User: The target is acylphosphatase.

Target sequence: MFPSARLLLFCLLNVVMSEKLASVDFEIFGNVQGVCFRMYTEDHGQSLGLSGWVKNTRTGTVIGQVQGPVDKVDKMKYWLQNVGSPSSRIDRAVFSNQRHISKLEIHGFNTRY

Starting minibinder: LTLKEIIDIIEDHVKDYPDDKQEFDNVMKNIKRLEAEAANGDDDGDDAERRRRLLAAYYRMLGLYHRYVLRKLAQNQ

Structure prediction before any mutation:
């Protein structure tokens, strides 16, 4: 007899009830403009079920914001720092304003101009 | 959809977005260059294999642009 089906159910419920949303801003440095980085960022963010936006800057960087479940945001941060688009070279990723949010503030994942 | 039709759809979208147009034009330039090199180069070898991999990568980028544009058009309905 398992010590408790109630303990297993309690653990499962706590995992489900503990899901949290995060918001993080990013700026990506390197050879990241003109290499479809924004299109790949949109596609990858959407594939993870994330909301956000991405934009080219006048100084040659890519900036944006990502929102969603913390574990998916963490995966997106890894991708932005280490993978990017096939032709990109990522020299540095800066993440800022990471915070807990109770609901999504952005709907969809779109390129801004 | 044919390749020409896909390209026409993307061109109609990017004409209004200079950053996207620059990226798309570069993808098309590289496809044309690699296809010309394949037509004029030797048929096998490490260079031919590298050209095939690069060409496949650029066609995947074209496919991504097509999906991106279709998603934007669907959002406007």
């Amino acid at each position: 007899m398992f010590p408790s089906a109630r303990l297993l159910l309690f653990c499962l419920l706590n995992v489900v009830m503990s899901e949290k949303l995060a918001s993080v801003d990013f700026e990506i440095f390197g050879n990241v403009q003109g290499v479809c980085f924004r299109m790949y960022t949109e596609d990858h963010g959407q594939s993870l079920g994330l909301s956000g936006w991405v934009k080219n800057t006048r100084t040659g960087t890519v900036i944006g914001q990502v929102q969603g479940p913390v574990d998916k945001v963490d995966k997106m941060k890894y991708w932005l720092q280490n993978v990017g688009s096939p032709s990109s070279r990522i020299d540095r990723a800066v993440f800022s304003n990471q915070r807990h949010i109770s609901k999504l503030e952005i709907h969809g994942f779109n390129t801004r101009y | 959809l044919t390749l020409k039709e896909i390209i026409d759809i993307i061109e109609d979208h990017v004409k209004d977005y200079p950053d996207d147009k620059q990226e798309f034009d570069n993808v098309m330039k590289n496809i044309k260059r690699l296809e010309a090199e394949a037509a004029n180069g030797d048929d096998d070898g490490d260079d031919a294999e590298r050209r095939r991999r690069l060409l496949a990568a650029y066609y995947r980028m074209l496919g991504l642009y097509h999906r991106y544009v279709l998603r934007k058009l669907a959002q406007n309905q």

All structures here, and all verdicts on whether binding rises, falls or holds, are computed rather than measured.

Which direction does binding move with the binder mutation R67D?

Expert: Sharply downward, according to the prediction. R67, on the binder's third helix, forms a salt bridge with target D43. Aspartate would face that acid with another negative charge, a likely reason the variant has no reliable bound pose.

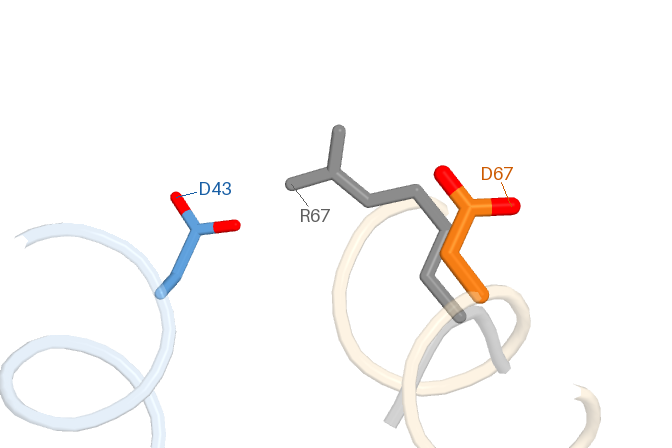
R67D is shown by target D43, with the old side chain gray, the new one orange and the target's residues blue. In every panel, a dashed line is a polar contact in that particular model; a bond that most other predictions lack is treated as absent in the text.

User: Evaluate Y17F, E23I, R67V and K72E together: better binder, worse binder, or equivalent?

Expert: A much worse predicted binder. In the parent sequence, Y17 rests against target Y113, and E23 hydrogen-bonds to the target's G34, V35 and C36 backbone. Binder E23, R67 and K72 also pair with target R38, D43 and E42, respectively. The mutations remove or reverse those charges and no convincing complex forms, though the blame cannot be divided.

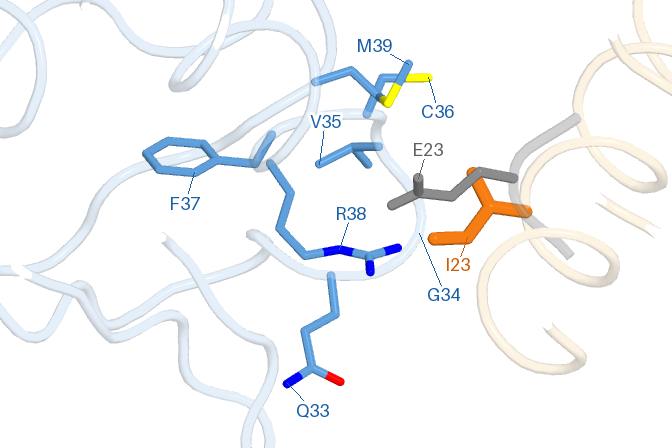
E23I is overlaid on the parent's pose beside target Q33 through M39.

User: How would R71L change the binder's engagement with the target?

Expert: It is predicted to weaken engagement greatly. R71, on helix 3, makes a salt bridge with target E42 and a hydrogen bond with target Q46. Leucine can supply neither, which may be why the binder's placement becomes uncertain.

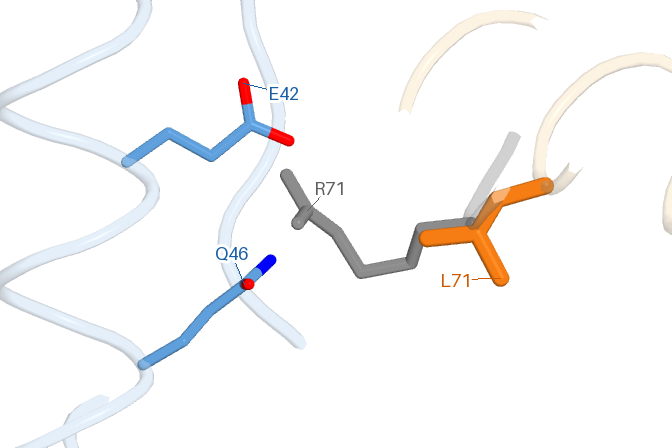
R71L appears with target E42 and Q46.

User: Which way does binding move with Y68H?

Expert: Strongly upward in the prediction, and this variant becomes the parent sequence. On helix 3, Y68 lies against target M39 and E42 and hydrogen-bonds to target Y113. Histidine keeps all of that, reaches target T111 and adds a hydrogen bond to E42, although binder K72 loses its salt bridge to E42. The smaller, polar ring seems to fit this partly charged surface well.

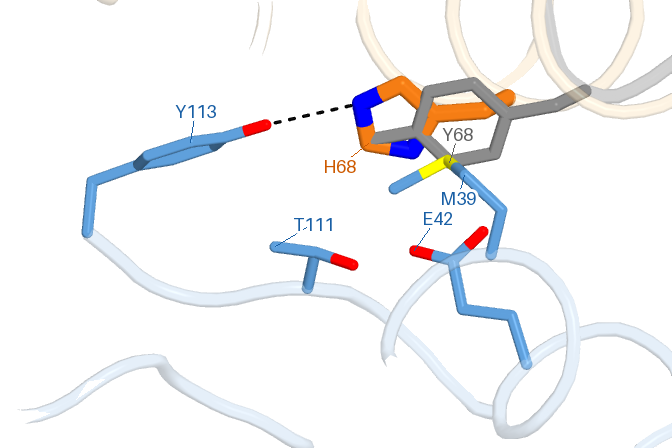
Y68H sits among target M39, E42, T111 and Y113.

User: Is H68L better, worse or equivalent?

Expert: Much worse, as modelled. Leucine still touches target M39 and E42 and now meets D43, but loses the T111 contact and the hydrogen bonds to E42 and Y113. Binder K72 regains its salt bridge, while binder Q75 loses a hydrogen bond to target N110. Nonpolar contact alone appears insufficient at position 68.

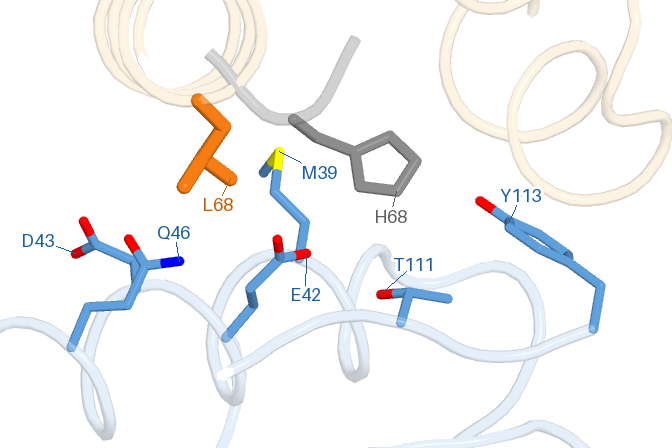
H68L is drawn with target M39, E42, D43, Q46, T111 and Y113.

User: How would H13R, Y17I, D20E and E23D change engagement?

Expert: They weaken predicted engagement. On helix 2, the longer E20 holds target Y113 but loses the salt bridge to target R38, which binder D19 picks up while releasing target N56. Binder I17 and D23 preserve their predecessors' contacts, R13 makes no lasting contact, and H68 loses its hydrogen bonds. Keeping the acidic charges apparently does not guarantee the same polar network.

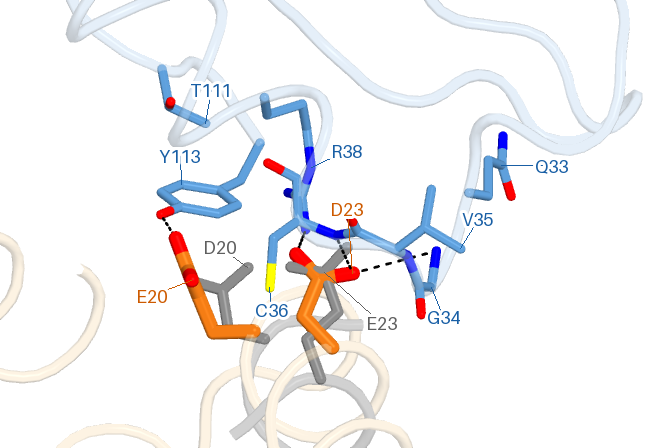
E23D and D20E are shown near target G34, V35, C36, R38 and Y113.

User: Where does binding go with H13Y and G63Y?

Expert: Far downward, by computation. Binder H13, on helix 1, only grazes target Y113, and G63, on helix 3, has no stable target contact. The variant cannot be placed with confidence, which those sparse contacts do not explain.

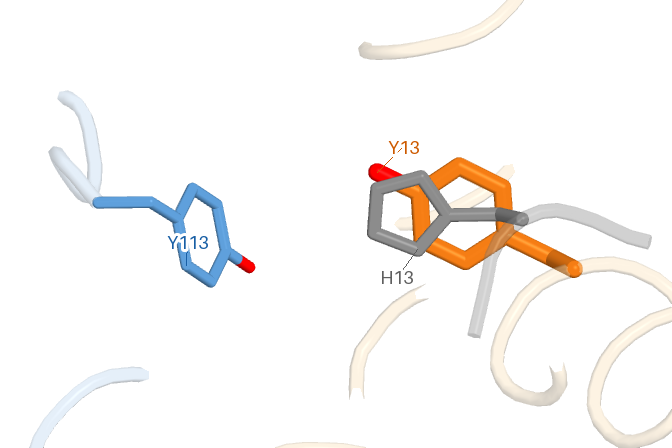
H13Y appears beside target Y113.

User: Evaluate H68R: better, worse or equivalent?

Expert: A worse predicted binder. Arginine stays against target M39 and E42 and forms a salt bridge with E42, but gives up histidine's contacts with target T111 and Y113. Binder Q75 also loses its bond to target N110. A complementary charge seemingly cannot replace the ring's fit.

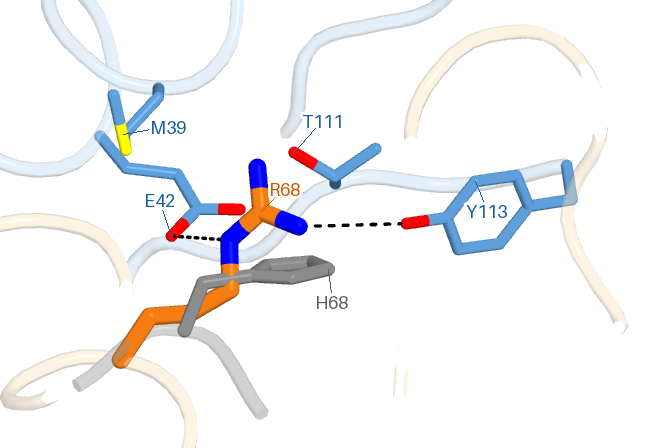
H68R is pictured with target M39, E42, T111 and Y113.

User: What would E23L do to engagement?

Expert: It is expected to weaken engagement severely. From helix 2, E23 accepts hydrogen bonds from the backbone of the target's G34 to C36 loop and pairs with target R38. Leucine can do neither, and no dependable pose emerges. This lone mutation suggests that the carboxylate anchors the binder.

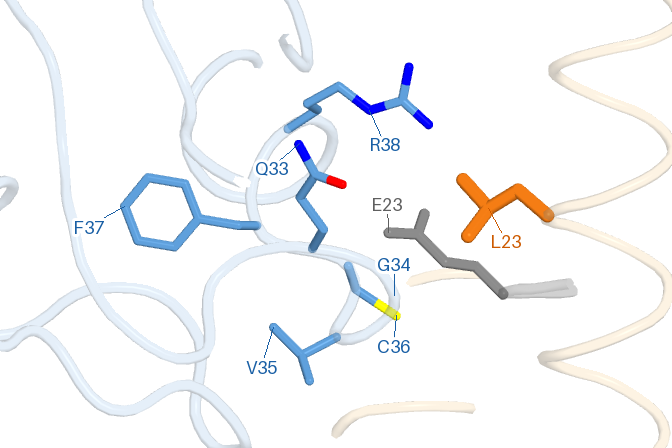
E23L faces target Q33 through R38.

User: Which direction does binding move with Y17M, R71Y, K72D and Q75K?

Expert: Steeply downward in the prediction. In the parent sequence, Y17 contacts target Y113 and Q75 hydrogen-bonds to target N110, while R71 and K72 only brush the target. The variant has no trustworthy pose. Losing positive charge at 71 and 72 near an acidic target helix may contribute, but no mutation is isolated.

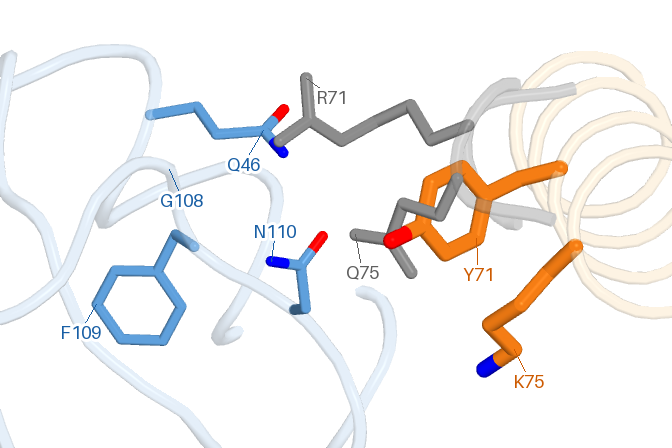
R71Y and Q75K are shown with target Q46, G108, F109 and N110.

User: Do E23D and L64F make a better, worse or equivalent binder?

Expert: A better one, as predicted, and both join the parent sequence. Binder D23 keeps glutamate's bonds to the target loop and R38. On helix 3, F64 covers target M39, Y40 and D43 as leucine does, but with a broader aromatic face. Binder D19 gains a backbone hydrogen bond to target R38 and Q22 reaches target G34, while binder H68 and Q75 lose their hydrogen bonds. The shorter acid may draw helix 2 closer, though either mutation could account for the gain.

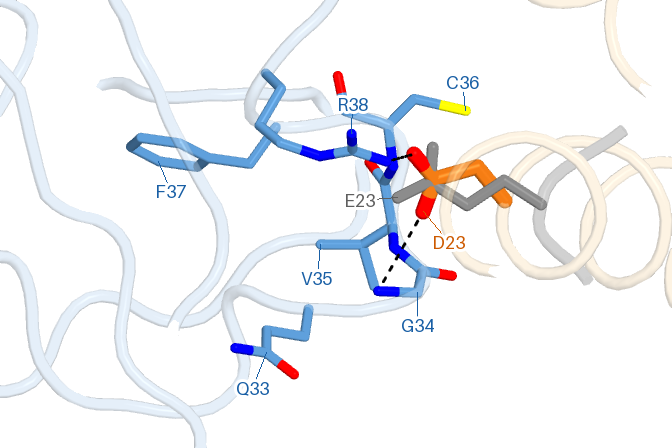
E23D is drawn against target Q33 through R38.

User: How would A57M, G63Q, Y65V and H68Y alter engagement?

Expert: They strengthen modelled engagement, so this variant is the new parent sequence. All lie on helix 3. M57 reaches target P86 and S87, where alanine has no steady contact, and binder Y58 and M61 now meet S87 too. V65 keeps target M39 but loses C36, and Q63 stays off the interface. Where H68 touches only target M39 in the outgoing parent, Y68 adds packing and a hydrogen bond with target E42. The wider footprint plausibly helps, but tyrosine cannot be credited separately, especially as it fares far worse than histidine in the starting background.

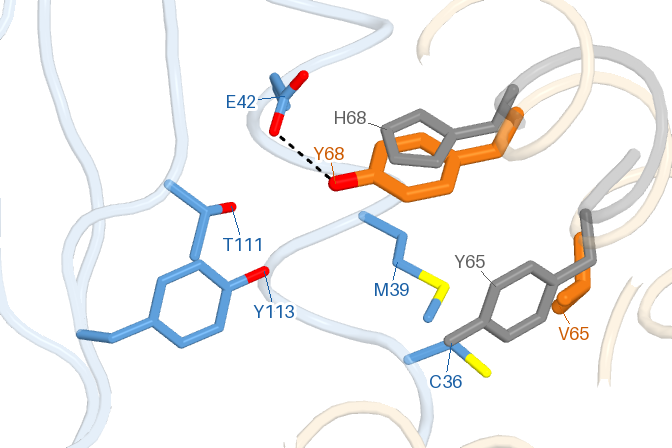
H68Y and Y65V appear with target C36, M39, E42, T111 and Y113.

User: Which way does binding go with D19S, D23Y, M57G and F64Y?

Expert: Predicted binding drops a long way. The mutations replace binder D19, which bonds to target N56, and D23, which grips the target's G34 loop and R38. They also remove the methionine lying on target P86 and S87 and add a hydroxyl to the ring facing target Y40. No credible pose remains, consistent with the earlier losses of the acid at 23, although the other mutations may share the blame.

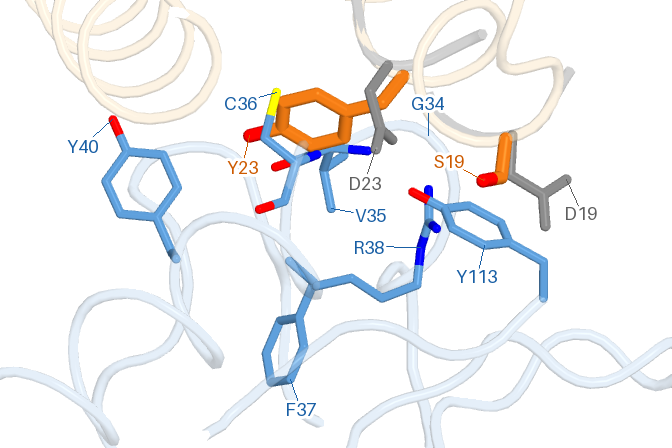
D23Y and D19S are overlaid on the parent's pose near target G34 through R38, Y40 and Y113.

User: Evaluate D19A, D20E, F64W and Q75I: better, worse or equivalent?

Expert: Worse, by prediction. Binder A19 keeps its backbone bond to target R38 but loses target N56. E20 gives up the R38 salt bridge and approaches target E42, where like charges probably repel. W64 touches the same residues as phenylalanine, and I75 makes no persistent contact. Binder D23 also loses its bond to target V35, so disruption along helix 2 is a plausible cause.

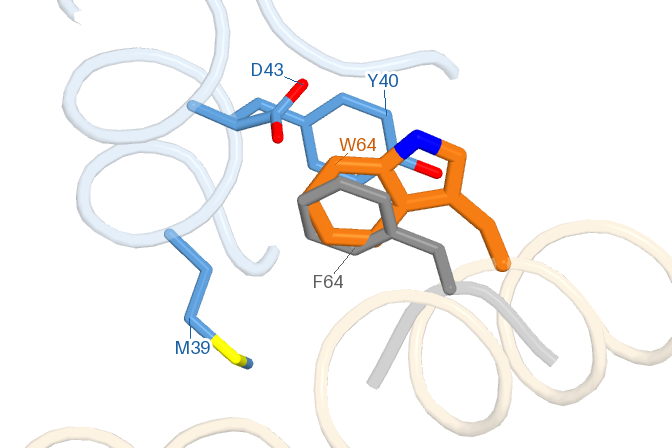
F64W is shown against target M39, Y40 and D43.

User: How would F64I change engagement?

Expert: It leaves predicted engagement about the same, and the parent sequence keeps F64. Isoleucine holds target M39 and Y40 but not D43, which pairs with binder R67 instead. Binder M57 and Y58 slip off target S87, and Y68 loses its hydrogen bond to target E42. Position 64 apparently does not require an aromatic ring.

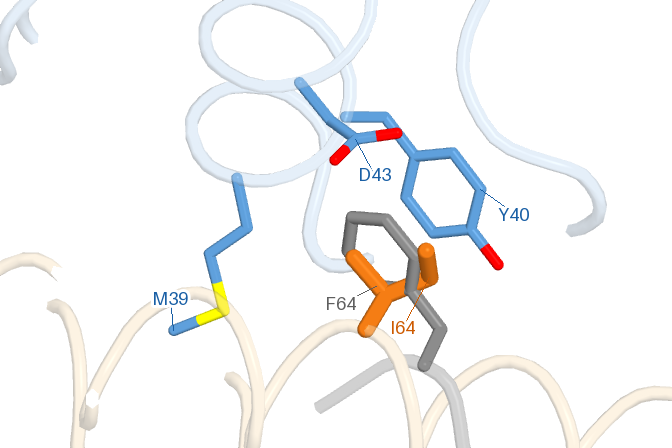
F64I sits beside target M39, Y40 and D43.

User: Which direction does binding move with D23T and F64D?

Expert: Downward, as computed. Binder T23 still touches target G34 and C36 but lacks the backbone hydrogen bonds and the R38 salt bridge. Binder D64 hydrogen-bonds to target Y40 while losing contact with M39 and D43. Both the missing acid at 23 and the reduced hydrophobic cover at 64 could be costly.

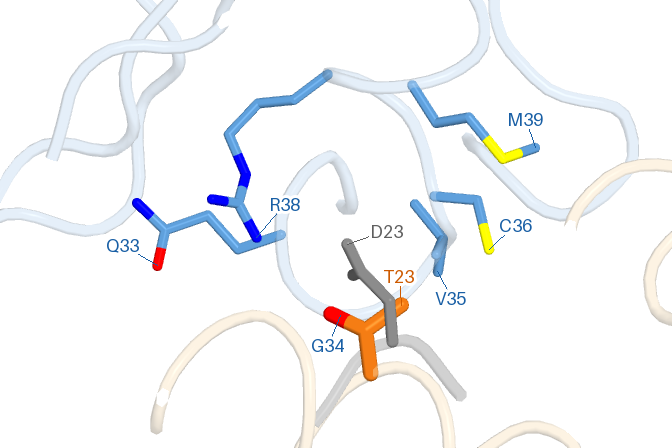
D23T is pictured with target Q33 through C36, R38 and M39.

User: Is Q75H better, worse or equivalent?

Expert: Equivalent in the prediction, so Q75 stays. Near the end of helix 3, glutamine only skims target Q46 and N110, and histidine finds no steady partner. There seems to be little to lose here.

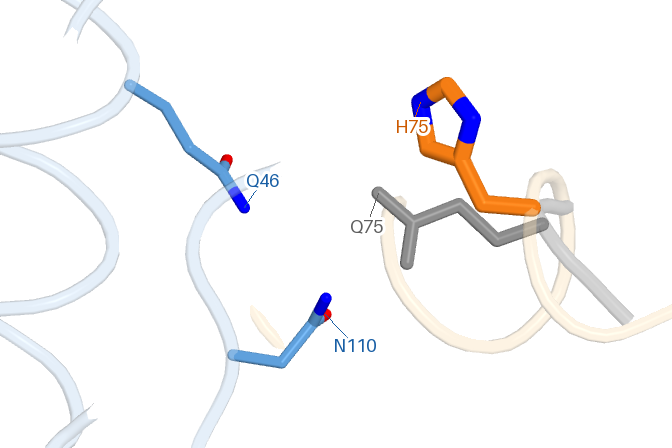
Q75H appears near target Q46 and N110.

User: What does V27I do to engagement?

Expert: Modelled engagement is essentially unchanged, and the mutation is not carried forward. On helix 2, isoleucine's extra carbon turns a glancing touch on target C36 into real packing, apparently too small an addition to matter.

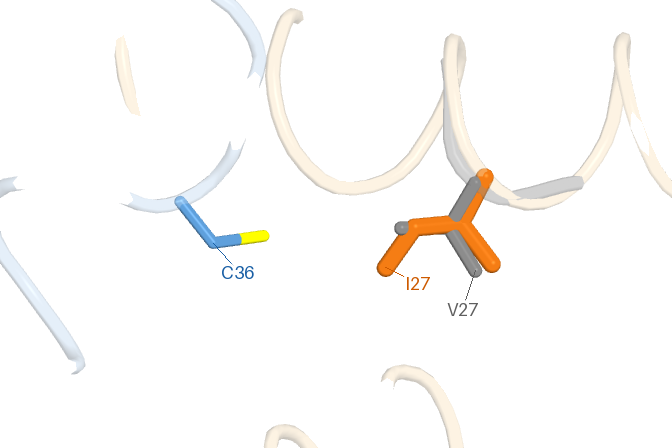
V27I is drawn next to target C36.

User: Where does binding move with D20P, Q22L, M57T and R71N?

Expert: Downward in the prediction. Binder P20 still touches target Y113 but loses the hydrogen bond to it and the salt bridge to target R38, and proline may also disturb helix 2. L22 leaves target G34, T57 keeps target P86 without S87, and N71 loses arginine's links to target D43 and Q46. With losses at every mutated site, none can be singled out.

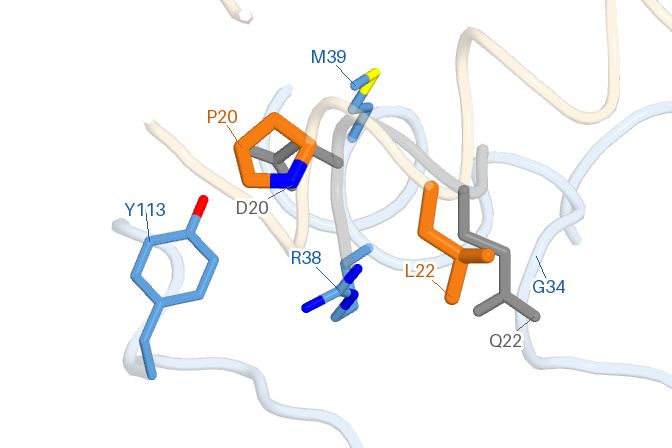
D20P and Q22L are shown with target G34, R38, M39 and Y113.

User: Which variant ranks highest overall?

Expert: The one carrying E23D, A57M, G63Q, L64F and Y65V, with position 68 back at tyrosine. It is predicted to bind far better than the starting design, through a confidently modelled interface.

Its sequence is: LTLKEIIDIIEDHVKDYPDDKQDFDNVMKNIKRLEAEAANGDDDGDDAERRRRLLAMYYRMLQFVHRYVLRKLAQNQ

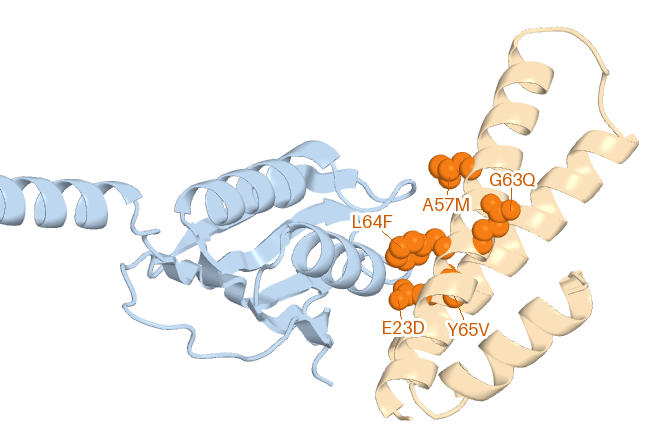
The whole final complex has the target in pale blue, the binder in pale orange and the side chains that differ from the start as orange spheres.

User: What does this target want from a binder?

Expert: On binder helix 2, the predictions favor acids. Position 23 takes aspartate or glutamate to engage the target's G34 to C36 backbone and R38. Binder D20 links target R38 and Y113, supported by D19 at target N56 and the neighboring loop's Y17 against Y113.

On helix 3, they favor hydrophobic side chains followed by polar ones. Binder M57 and M61 cover target P86 and S87, phenylalanine or isoleucine at 64 meets target M39 and Y40, and V65 adds to the M39 contact. Position 68 suits a ring that can hydrogen-bond, histidine or tyrosine depending on its surroundings. Basic residues at 67, 71 and 72 complement target E42 and D43, though their pairings shift between variants.

The predictions argue against removing the acid at 23, putting an acid at 67 or leucine at 71, and using leucine or arginine at 68. Replacing D20 or making 64 acidic also looks unfavorable, though that evidence comes only from combined mutations.